Side-chain edits to a nanobody directed at an archaeal serine/threonine protein kinase

The site on this archaeal serine/threonine protein kinase posed a mixed chemical problem. Aromatic and aliphatic side chains lay among glutamates and lysines, mostly on strands and loops, so a binder had to cover nonpolar surface while accommodating charges and exposed backbone. Nothing was measured in the laboratory: every structure and outcome here was a computational prediction.

Target sequence: MEFFSKGKHGKVYIDGNMAVKETLPRRVKNETFWIKELNRHGIGPKLVEVNKNNFKYEFIKGEFILQYLIKNREWKIIEDVLRQCRQMDKLKMNKLEMHNPYKHIIVTEKKKPILIDFERAYRTENPKNVTQFSQYLASKNFAQTLNMKISRKELISLTKKYKENKTDKNFNEIAKFFRKSFG

Starting nanobody (VHH) sequence: QVQLQESGGGLVQAGGSLRLSCAASGNTSSIGNMGWYRQAPGKEREFVAGILRDGSTGYADSVKGRFTISRDNAKNTVYLQMNSLKPEDTAVYYCAVRLKDWYFPYNFFAYWGQGTQVTVSS

Structure prediction before any mutation:
Amino acid sequence: MEFFSKGKHGKVYIDGNMAVKETLPRRVKNETFWIKELNRHGIGPKLVEVNKNNFKYEFIKGEFILQYLIKNREWKIIEDVLRQCRQMDKLKMNKLEMHNPYKHIIVTEKKKPILIDFERAYRTENPKNVTQFSQYLASKNFAQTLNMKISRKELISLTKKYKENKTDKNFNEIAKFFRKSFG
Amino acid sequence: QVQLQESGGGLVQAGGSLRLSCAASGNTSSIGNMGWYRQAPGKEREFVAGILRDGSTGYADSVKGRFTISRDNAKNTVYLQMNSLKPEDTAVYYCAVRLKDWYFPYNFFAYWGQGTQVTVSS
Repeated sequence: MEFFSKGKHGKVYIDGNMAVKETLPRRVKNETFWIKELNRHGIGPKLVEVNKNNFKYEFIKGEFILQYLIKNREWKIIEDVLRQCRQMDKLKMNKLEMHNPYKHIIVTEKKKPILIDFERAYRTENPKNVTQFSQYLASKNFAQTLNMKISRKELISLTKKYKENKTDKNFNEIAKFFRKSFG
Repeated sequence: QVQLQESGGGLVQAGGSLRLSCAASGNTSSIGNMGWYRQAPGKEREFVAGILRDGSTGYADSVKGRFTISRDNAKNTVYLQMNSLKPEDTAVYYCAVRLKDWYFPYNFFAYWGQGTQVTVSS
């Protein structure tokens, strides 16, 4: 076991191939509820064990998404994250960090983007995961680094339409827009 | 390359105190997390205490309230103050460091010291 990191609300230890998060019982209950729901859809690290004051989950090895994409320019990575965001919207939940998720998306050696850290996840009738991640993809740091050509007028129109009516059709228009922008 | 030098081990009676030091040298600008581990005869090496670059600390349950980890980032040195020592604390104590990495953390090496013996007599 190794003391690995501290967040606002808990401590993380590495124990072999597992991470152990130590935090308050209320926070264990909330975060593990969302991890359980997300794991049913192949999202997040596998939840292994839940205790009163800690929980254990798969320790994700890999690279942060932007650093991975600089080395390996692969649309499938962005597409996968967009579809995970769509699924989170369908579950009527929000992962607060999706507007700046640089350190919350790890690309594994198997080329799978894993979203991590659901401590600030919450239930909502107005989920923003797709639209917040879209804003990140269009940000100066992300879009310029990957040489993506973004029509901000078109993106604002598409995300507004999706926000008003969260259908698969409106999601697919956003995904198609970013595929075209990515090249 | 990072090189670790441990000091402060020895023989002490139960209830006594020792202070371990570990100085890092070499390419130290990238040092992130630092920690102490121990290995008793016939047992696996176990975590004792860790300290992050920002000074946040974590402890094994067996040493909470008795041991205190600290670091001096300017000297690249980590310390372990061991109070209320018990015979069960008898072990070789190892210093370890991980390098700071902008990638997620298993993209860096852990460096280990040679170890210092701590013997607690009853």

Numbering is sequential along each chain and follows no antibody scheme. Kinase residues are marked as the target's, and all others belong to the binder. Each variant was made from, and compared with, the best design up to that point, called the template.

In the starting model, framework Phe47 lay against target Met1, Glu2, Phe3 and Tyr13, and Asn33 of the first binding loop, CDR1, hydrogen-bonded to the backbone of target Phe4. CDR2 met target Phe3, Ser5, Lys6 and Lys11. In CDR3, Arg98 formed a salt bridge with target Glu2, while Phe104 and Pro105 covered a nonpolar patch around target Phe4.

Variant 1. Ile51→Val and Gly58→Arg in CDR2, with Asn107→Asp in CDR3, were expected to reduce affinity. Ile51 had grazed target Phe3, Gly58 had lightly touched target Phe3, Lys11 and Tyr13, and Asn107 had lacked a steady partner. The variant could not be placed reliably on the kinase. A long cation beside target Lys11 may have brought crowding and repulsion, although the edits were not separated.

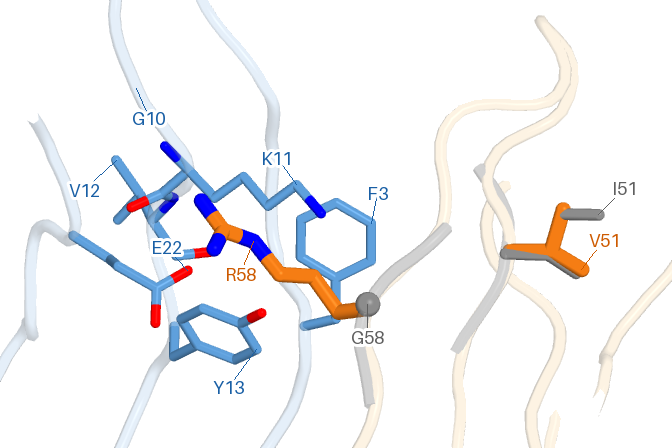
Gly58→Arg and Ile51→Val laid onto the template's pose near target Phe3, Lys11 and Tyr13, with old side chains gray, new ones orange and target residues blue. Here and below, any dashes link polar atoms that lie close in one sampled model; the text counts only contacts that most of the models share.

Variant 2. With Ser56→Thr and Gly58→Asn in CDR2 and Phe104→Leu in CDR3, predicted affinity fell. Ser56 had rested against target Phe3 and Lys6, and Phe104 against target Phe4, Phe59, Phe64, Ile106 and Ile116. No dependable pose emerged. Leucine may have covered that patch less fully, or the larger CDR2 residues may have fitted poorly.

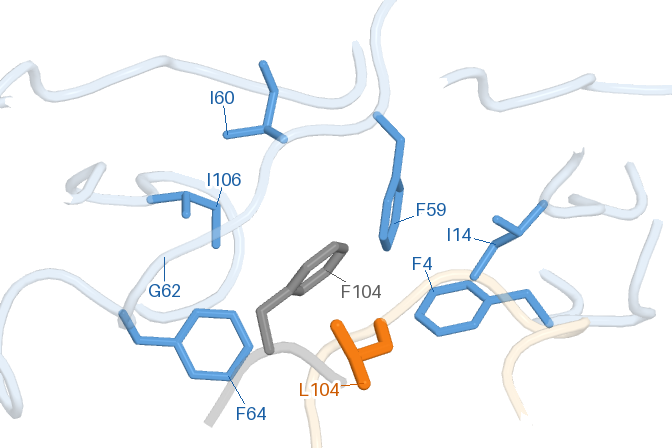
Phe104→Leu laid onto the template's pose, with target Phe4, Phe59, Phe64 and Ile106.

Variant 3. Leu52→Thr in CDR2, together with Trp102→Phe and Pro105→Ala in CDR3, lowered predicted affinity. Leu52 had contacted target Phe3, Ser5 and Lys6, Trp102 had met target Gln67, and Pro105 had lain on target Phe4 and Phe59. The new arrangement was uncertain, but each edit removed nonpolar surface from a contacting residue, a plausible cost.

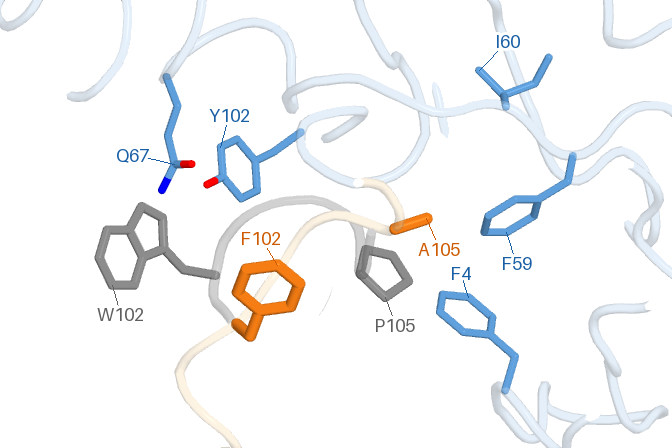
Pro105→Ala and Trp102→Phe, with target Phe4, Phe59, Gln67 and Tyr102.

Variant 4. Thr57→Trp and Gly58→Leu in CDR2 were combined with Tyr106→Trp in CDR3, and predicted affinity fell. The Thr57 backbone had hydrogen-bonded to target Lys11, and Tyr106 had leaned on target Lys61. All three replacements added bulk and may have prevented a close approach, though the modelled complex was too uncertain to show this.

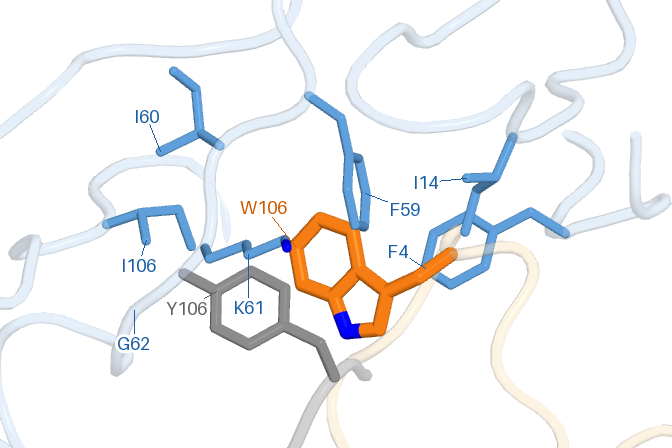
Tyr106→Trp laid onto the template's pose, with target Phe4, Ile14, Phe59 and Lys61.

Variant 5. Ser29→Phe in CDR1 and Phe104→Arg in CDR3 were expected to enhance affinity greatly. Position 29 made no steady contact before or after. Whereas Phe104 had occupied the nonpolar patch, Arg104 lay against target Glu63 and formed a salt bridge with it. Tyr103 gained a backbone-to-backbone hydrogen bond with target Phe64, Pro105 gained contact with that same residue, and Trp102 loosened from target Gln67. The new pairing and reseated loop apparently outweighed the approach of like charges, Arg104 to target Lys71 and Lys100 to target Lys103. The contacts pointed to position 104, but neither edit was tested alone. Both were carried forward in the new template.

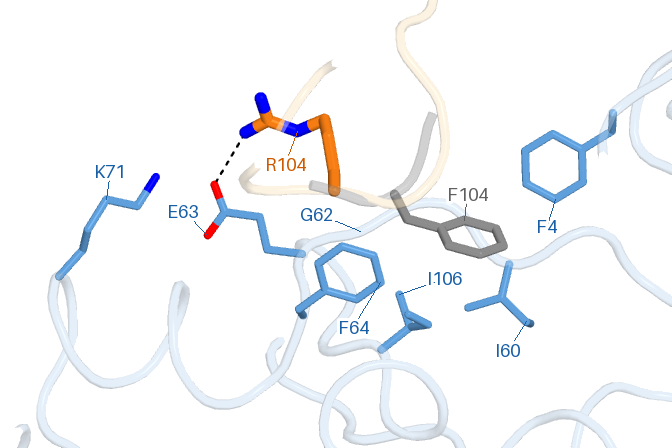
Phe104→Arg, with target Phe4, Glu63, Phe64 and Lys71.

Variant 6. After the CDR3 edits Trp102→Ser and Tyr103→Ile, predicted affinity fell sharply. Trp102 had brushed target Phe64, Gln67 and Tyr102, whereas serine found no steady partner. Tyr103 had rested on target Gln67 and bonded to the backbone of target Phe64; Ile103 lost that bond and only skimmed target Glu63, Gln67 and Lys71. This part of the loop seemed to have loosened, and gains elsewhere, including a hydrogen bond from Tyr37 to the backbone of target Met1, did not compensate.

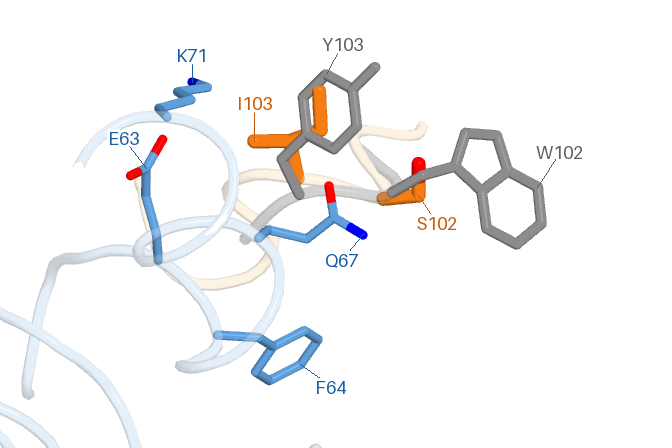
Tyr103→Ile and Trp102→Ser, with target Glu63, Phe64, Gln67 and Lys71.

Variant 7. Pairing Tyr59→Asp in CDR2 with Tyr103→Ile was expected to reduce affinity. Position 59 remained in marginal contact with target Tyr13. Ile103 kept the backbone bond to target Phe64 but lay against target Glu63 instead of Gln67. These modest shifts did not clearly explain the decline.

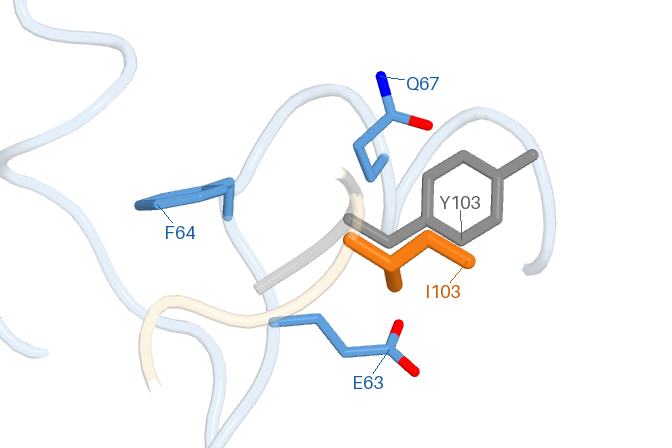
Tyr103→Ile, with target Glu63, Phe64 and Gln67.

Variant 8. Ser56→Tyr and Tyr103→Phe produced a large fall in predicted affinity. Ser56 had sat against target Phe3 and Lys6, and Tyr103 had engaged target Phe64 and Gln67, but the variant had no trustworthy placement. A ring may have been too large at position 56, although loss of the hydroxyl at 103 could also have mattered.

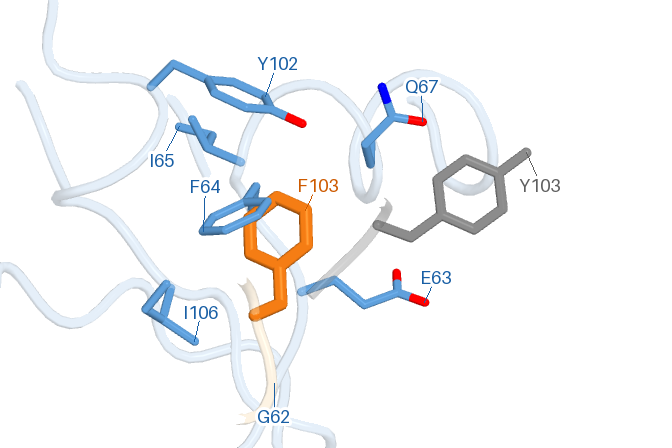
Tyr103→Phe laid onto the template's pose, with target Glu63, Phe64, Gln67 and Tyr102.

Variant 9. With Arg98→Lys and Tyr103→Ser in CDR3, predicted affinity fell. Lys98 preserved the salt bridge to target Glu2, and Ser103 retained both the backbone bond to target Phe64 and contact with target Gln67. Neighbouring Arg104, however, lost its salt bridge to target Glu63, suggesting an indirect cost through loop geometry.

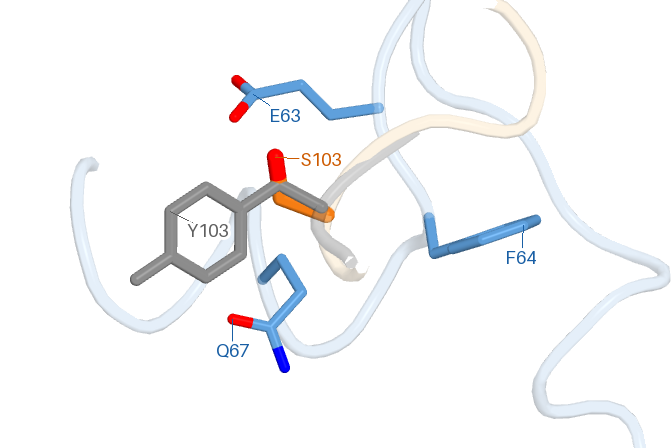
Tyr103→Ser, with target Glu63, Phe64 and Gln67.

Variant 10. The CDR3 edits Tyr103→Ile and Phe109→Arg were expected to reduce affinity. Ile103 lay against target Glu63 without the backbone bond to target Phe64, and position 109 had no steady contact with either side chain. Tyr106 also lost a hydrogen bond to target Glu2. The missing hydrogen bonds offered a plausible explanation.

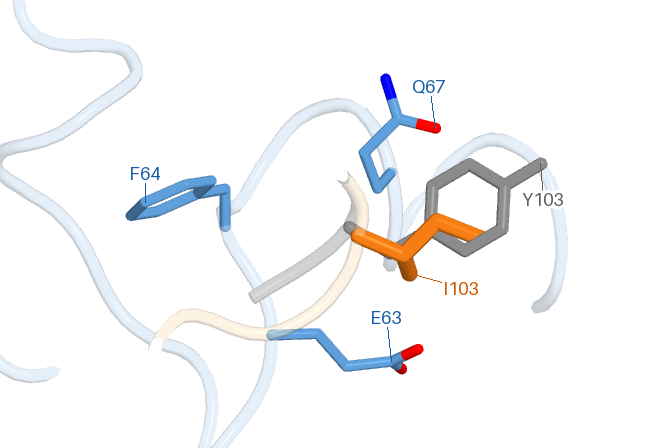
Tyr103→Ile beside target Glu63, Phe64 and Gln67.

Variant 11. When Asn33→Val in CDR1 accompanied Tyr103→Arg, predicted affinity fell steeply. Arg103 preserved the tyrosine's contacts with target Phe64 and Gln67. Valine, having no polar side-chain atoms, could not replace the hydrogen bond from Asn33 to the backbone of target Phe4 and merely grazed target Phe3 and Phe4. Tyr106 also exchanged its contacts with target Glu2 and Ile14 for target Lys61. Loss of the Asn33 bond was a likely contributor, though it was not isolated.

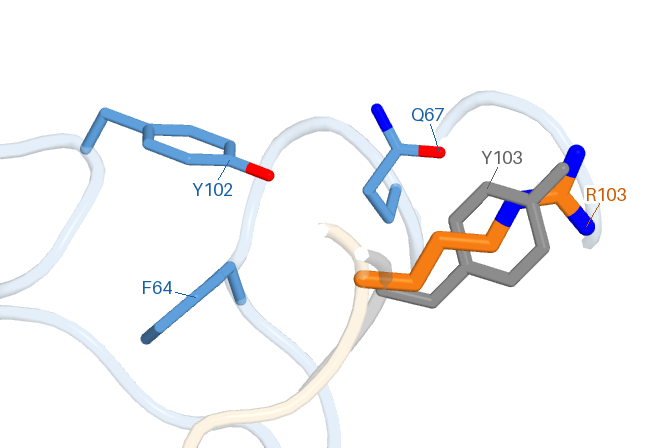
Tyr103→Arg, with target Phe64, Gln67 and Tyr102.

Variant 12. Together, Trp102→Ser, Tyr103→Ile and Pro105→Leu were expected to reduce affinity greatly. In the template, Pro105 had rested on target Phe64 and Ile106, close to the backbone bond made by Tyr103. The variant's position could not be assigned with confidence. Because the first two edits had already fared very poorly in variant 6, little could be inferred about leucine.

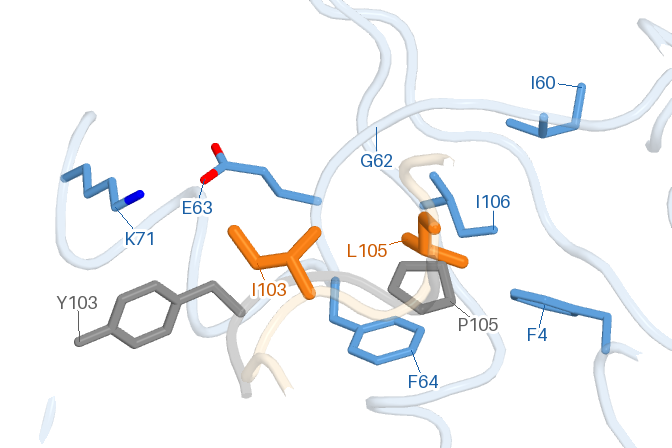
Pro105→Leu and Tyr103→Ile, with target Phe4, Glu63, Phe64 and Ile106.

Variant 13. Thr57→Ala and Trp102→Leu lowered predicted affinity. Ala57 kept the hydrogen bond to target Lys11, consistent with its being made by the binder's backbone. Leu102 brushed only target Phe64, where tryptophan had also reached target Gln67 and Tyr102, and Tyr106 lost its bond to target Glu2. The broad indole ring may have helped to position the loop.

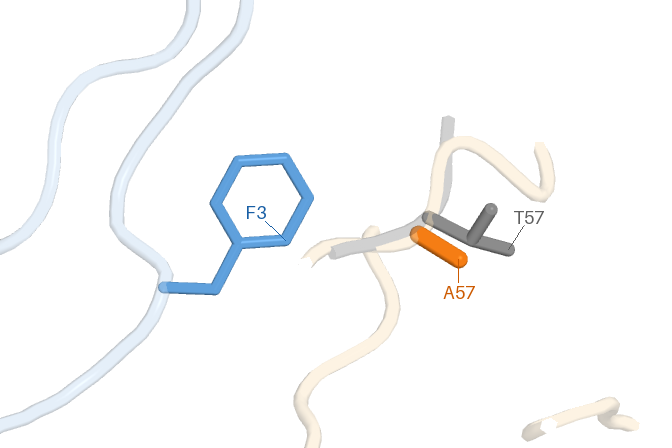
Thr57→Ala, with target Phe3.

Variant 14. On combining Tyr59→Asp, Trp102→Ser and Tyr103→Ile, predicted affinity fell sharply. Asp59 still grazed target Tyr13, Ser102 had no steady partner, and Ile103 met target Glu63 without the backbone bond to target Phe64. Arg104 lost its salt bridge. The decline exceeded that of variant 7, which differed only in retaining Trp102, suggesting that tryptophan mattered more than its light contacts implied.

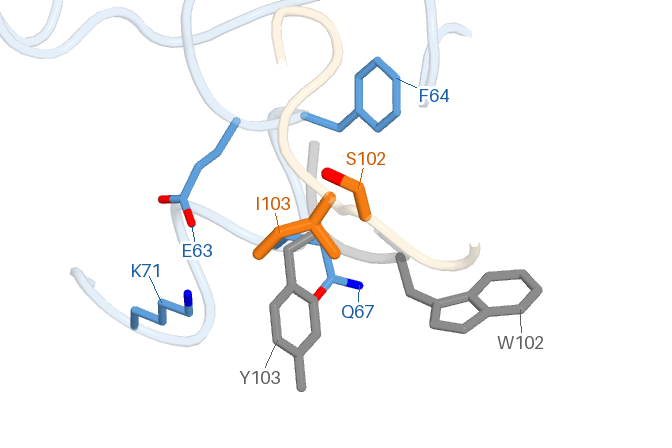
Tyr103→Ile and Trp102→Ser beside target Glu63, Phe64, Gln67 and Lys71.

Variant 15. Tyr59→Asp, Tyr103→Ile and Pro105→Leu were expected to reduce affinity greatly. Leu105 kept contact with target Phe64 and Ile106, reached target Phe4 and formed a backbone-to-backbone hydrogen bond with target Gly62. Asp59 stayed at the fringe of target Tyr13. However, Ile103 lacked the bond to target Phe64, and Arg104 lost its salt bridge to target Glu63. Both had survived in variant 7, so adding leucine may have displaced its neighbours even as it gained contacts.

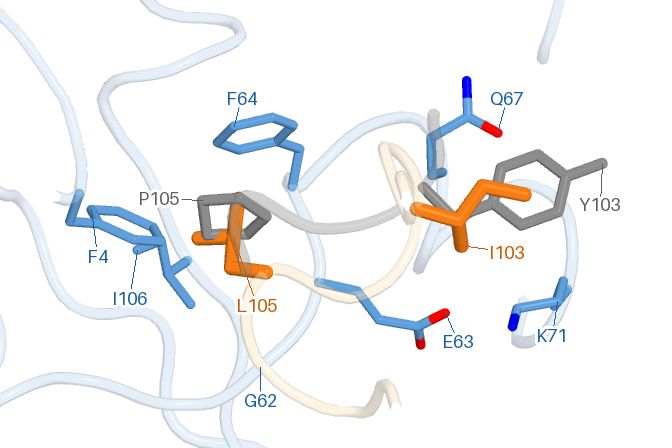
Pro105→Leu and Tyr103→Ile, with target Phe4, Gly62, Glu63, Phe64 and Ile106.

Variant 16. With Tyr103→Ile, Pro105→Ile and Phe109→Arg, predicted affinity rose. Ile105 added target Phe4 to proline's contacts with target Phe64 and Ile106, and bonded to the backbone of target Gly62, presumably through the amide hydrogen that proline lacks. Ile103 kept the backbone bond to target Phe64 while contacting target Glu63 and Gln67. Arg104 gained contact with target Gly62, and Arg109 had no steady partner. Variant 10 differed only in retaining Pro105, which isolated Pro105→Ile as favorable in this background. Isoleucine branches nearer the backbone than leucine and may have better supported an extended loop making both bonds. All three edits entered the template.

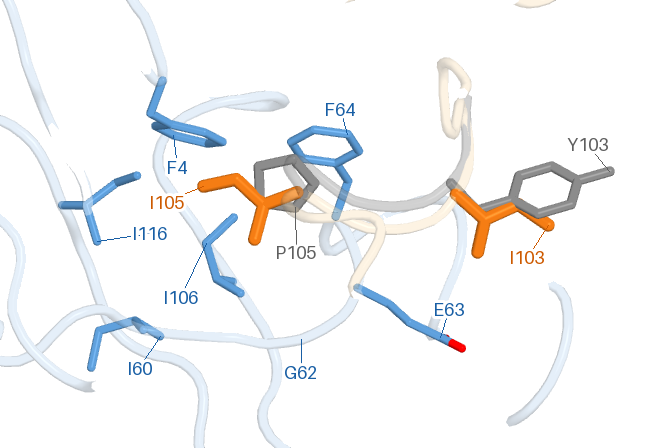
Pro105→Ile and Tyr103→Ile, with target Phe4, Gly62, Glu63, Phe64 and Ile106.

Variant 17. Leu52→Phe and Ser56→Asp in CDR2, with Ile105→Pro in CDR3, brought a steep fall in predicted affinity. Leu52 had fitted against target Phe3, Ser5 and Lys6, and Ser56 against target Lys6. No reliable complex was obtained. Proline would probably have forfeited the bond to target Gly62 and some nonpolar contact, but earlier templates had tolerated it, so the CDR2 edits may have shared the cost.

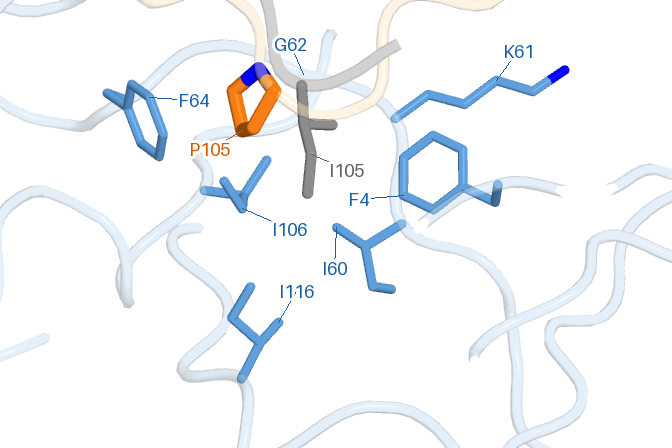
Ile105→Pro, with target Phe4, Gly62, Phe64 and Ile106.

The best design overall was variant 16, whose predicted affinity was far above that of the start and whose interface was modelled with confidence. It carried Ser29→Phe, Tyr103→Ile, Phe104→Arg, Pro105→Ile and Phe109→Arg.

Final sequence: QVQLQESGGGLVQAGGSLRLSCAASGNTFSIGNMGWYRQAPGKEREFVAGILRDGSTGYADSVKGRFTISRDNAKNTVYLQMNSLKPEDTAVYYCAVRLKDWIRIYNFRAYWGQGTQVTVSS

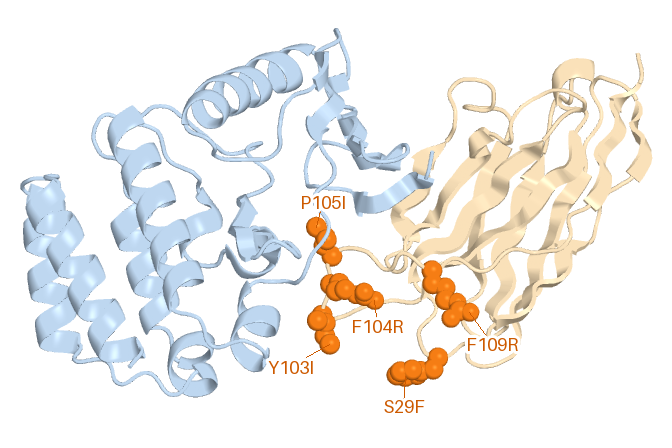
The whole final complex, with the target pale blue, the binder pale orange and side chains that differ from the start shown as orange spheres.

Against this target, the predictions favored a CDR3 whose backbone paired with target Phe64 at position 103 and target Gly62 at position 105. The preferred side chains were isoleucine at 105, covering target Phe4, Phe64 and Ile106, and arginine at 104, beside the acidic target Glu63. Several side chains supported the backbone bond at 103, but isoleucine there accompanied a gain only alongside Ile105. A large aromatic at 102 appeared to steady the loop. Cationic Arg98 and Tyr106 engaged target Glu2, with the tyrosine also covering target Phe4, Ile14, Phe59 and Lys61. Outside CDR3, the interface rested on a hydrogen-bonding side chain at 33, nonpolar Phe47 and Leu52 around target Phe3, a small Ser56 and the backbone of residue 57. Phe29 and Arg109 had no demonstrated role.

The predictions disfavored variants that enlarged positions 56 or 58, removed the polar group at 33, shrank Trp102 or placed leucine at 105, although each of these edits came with others. Above all, they favored covering the nonpolar patch without disturbing the backbone hydrogen bonds beside it.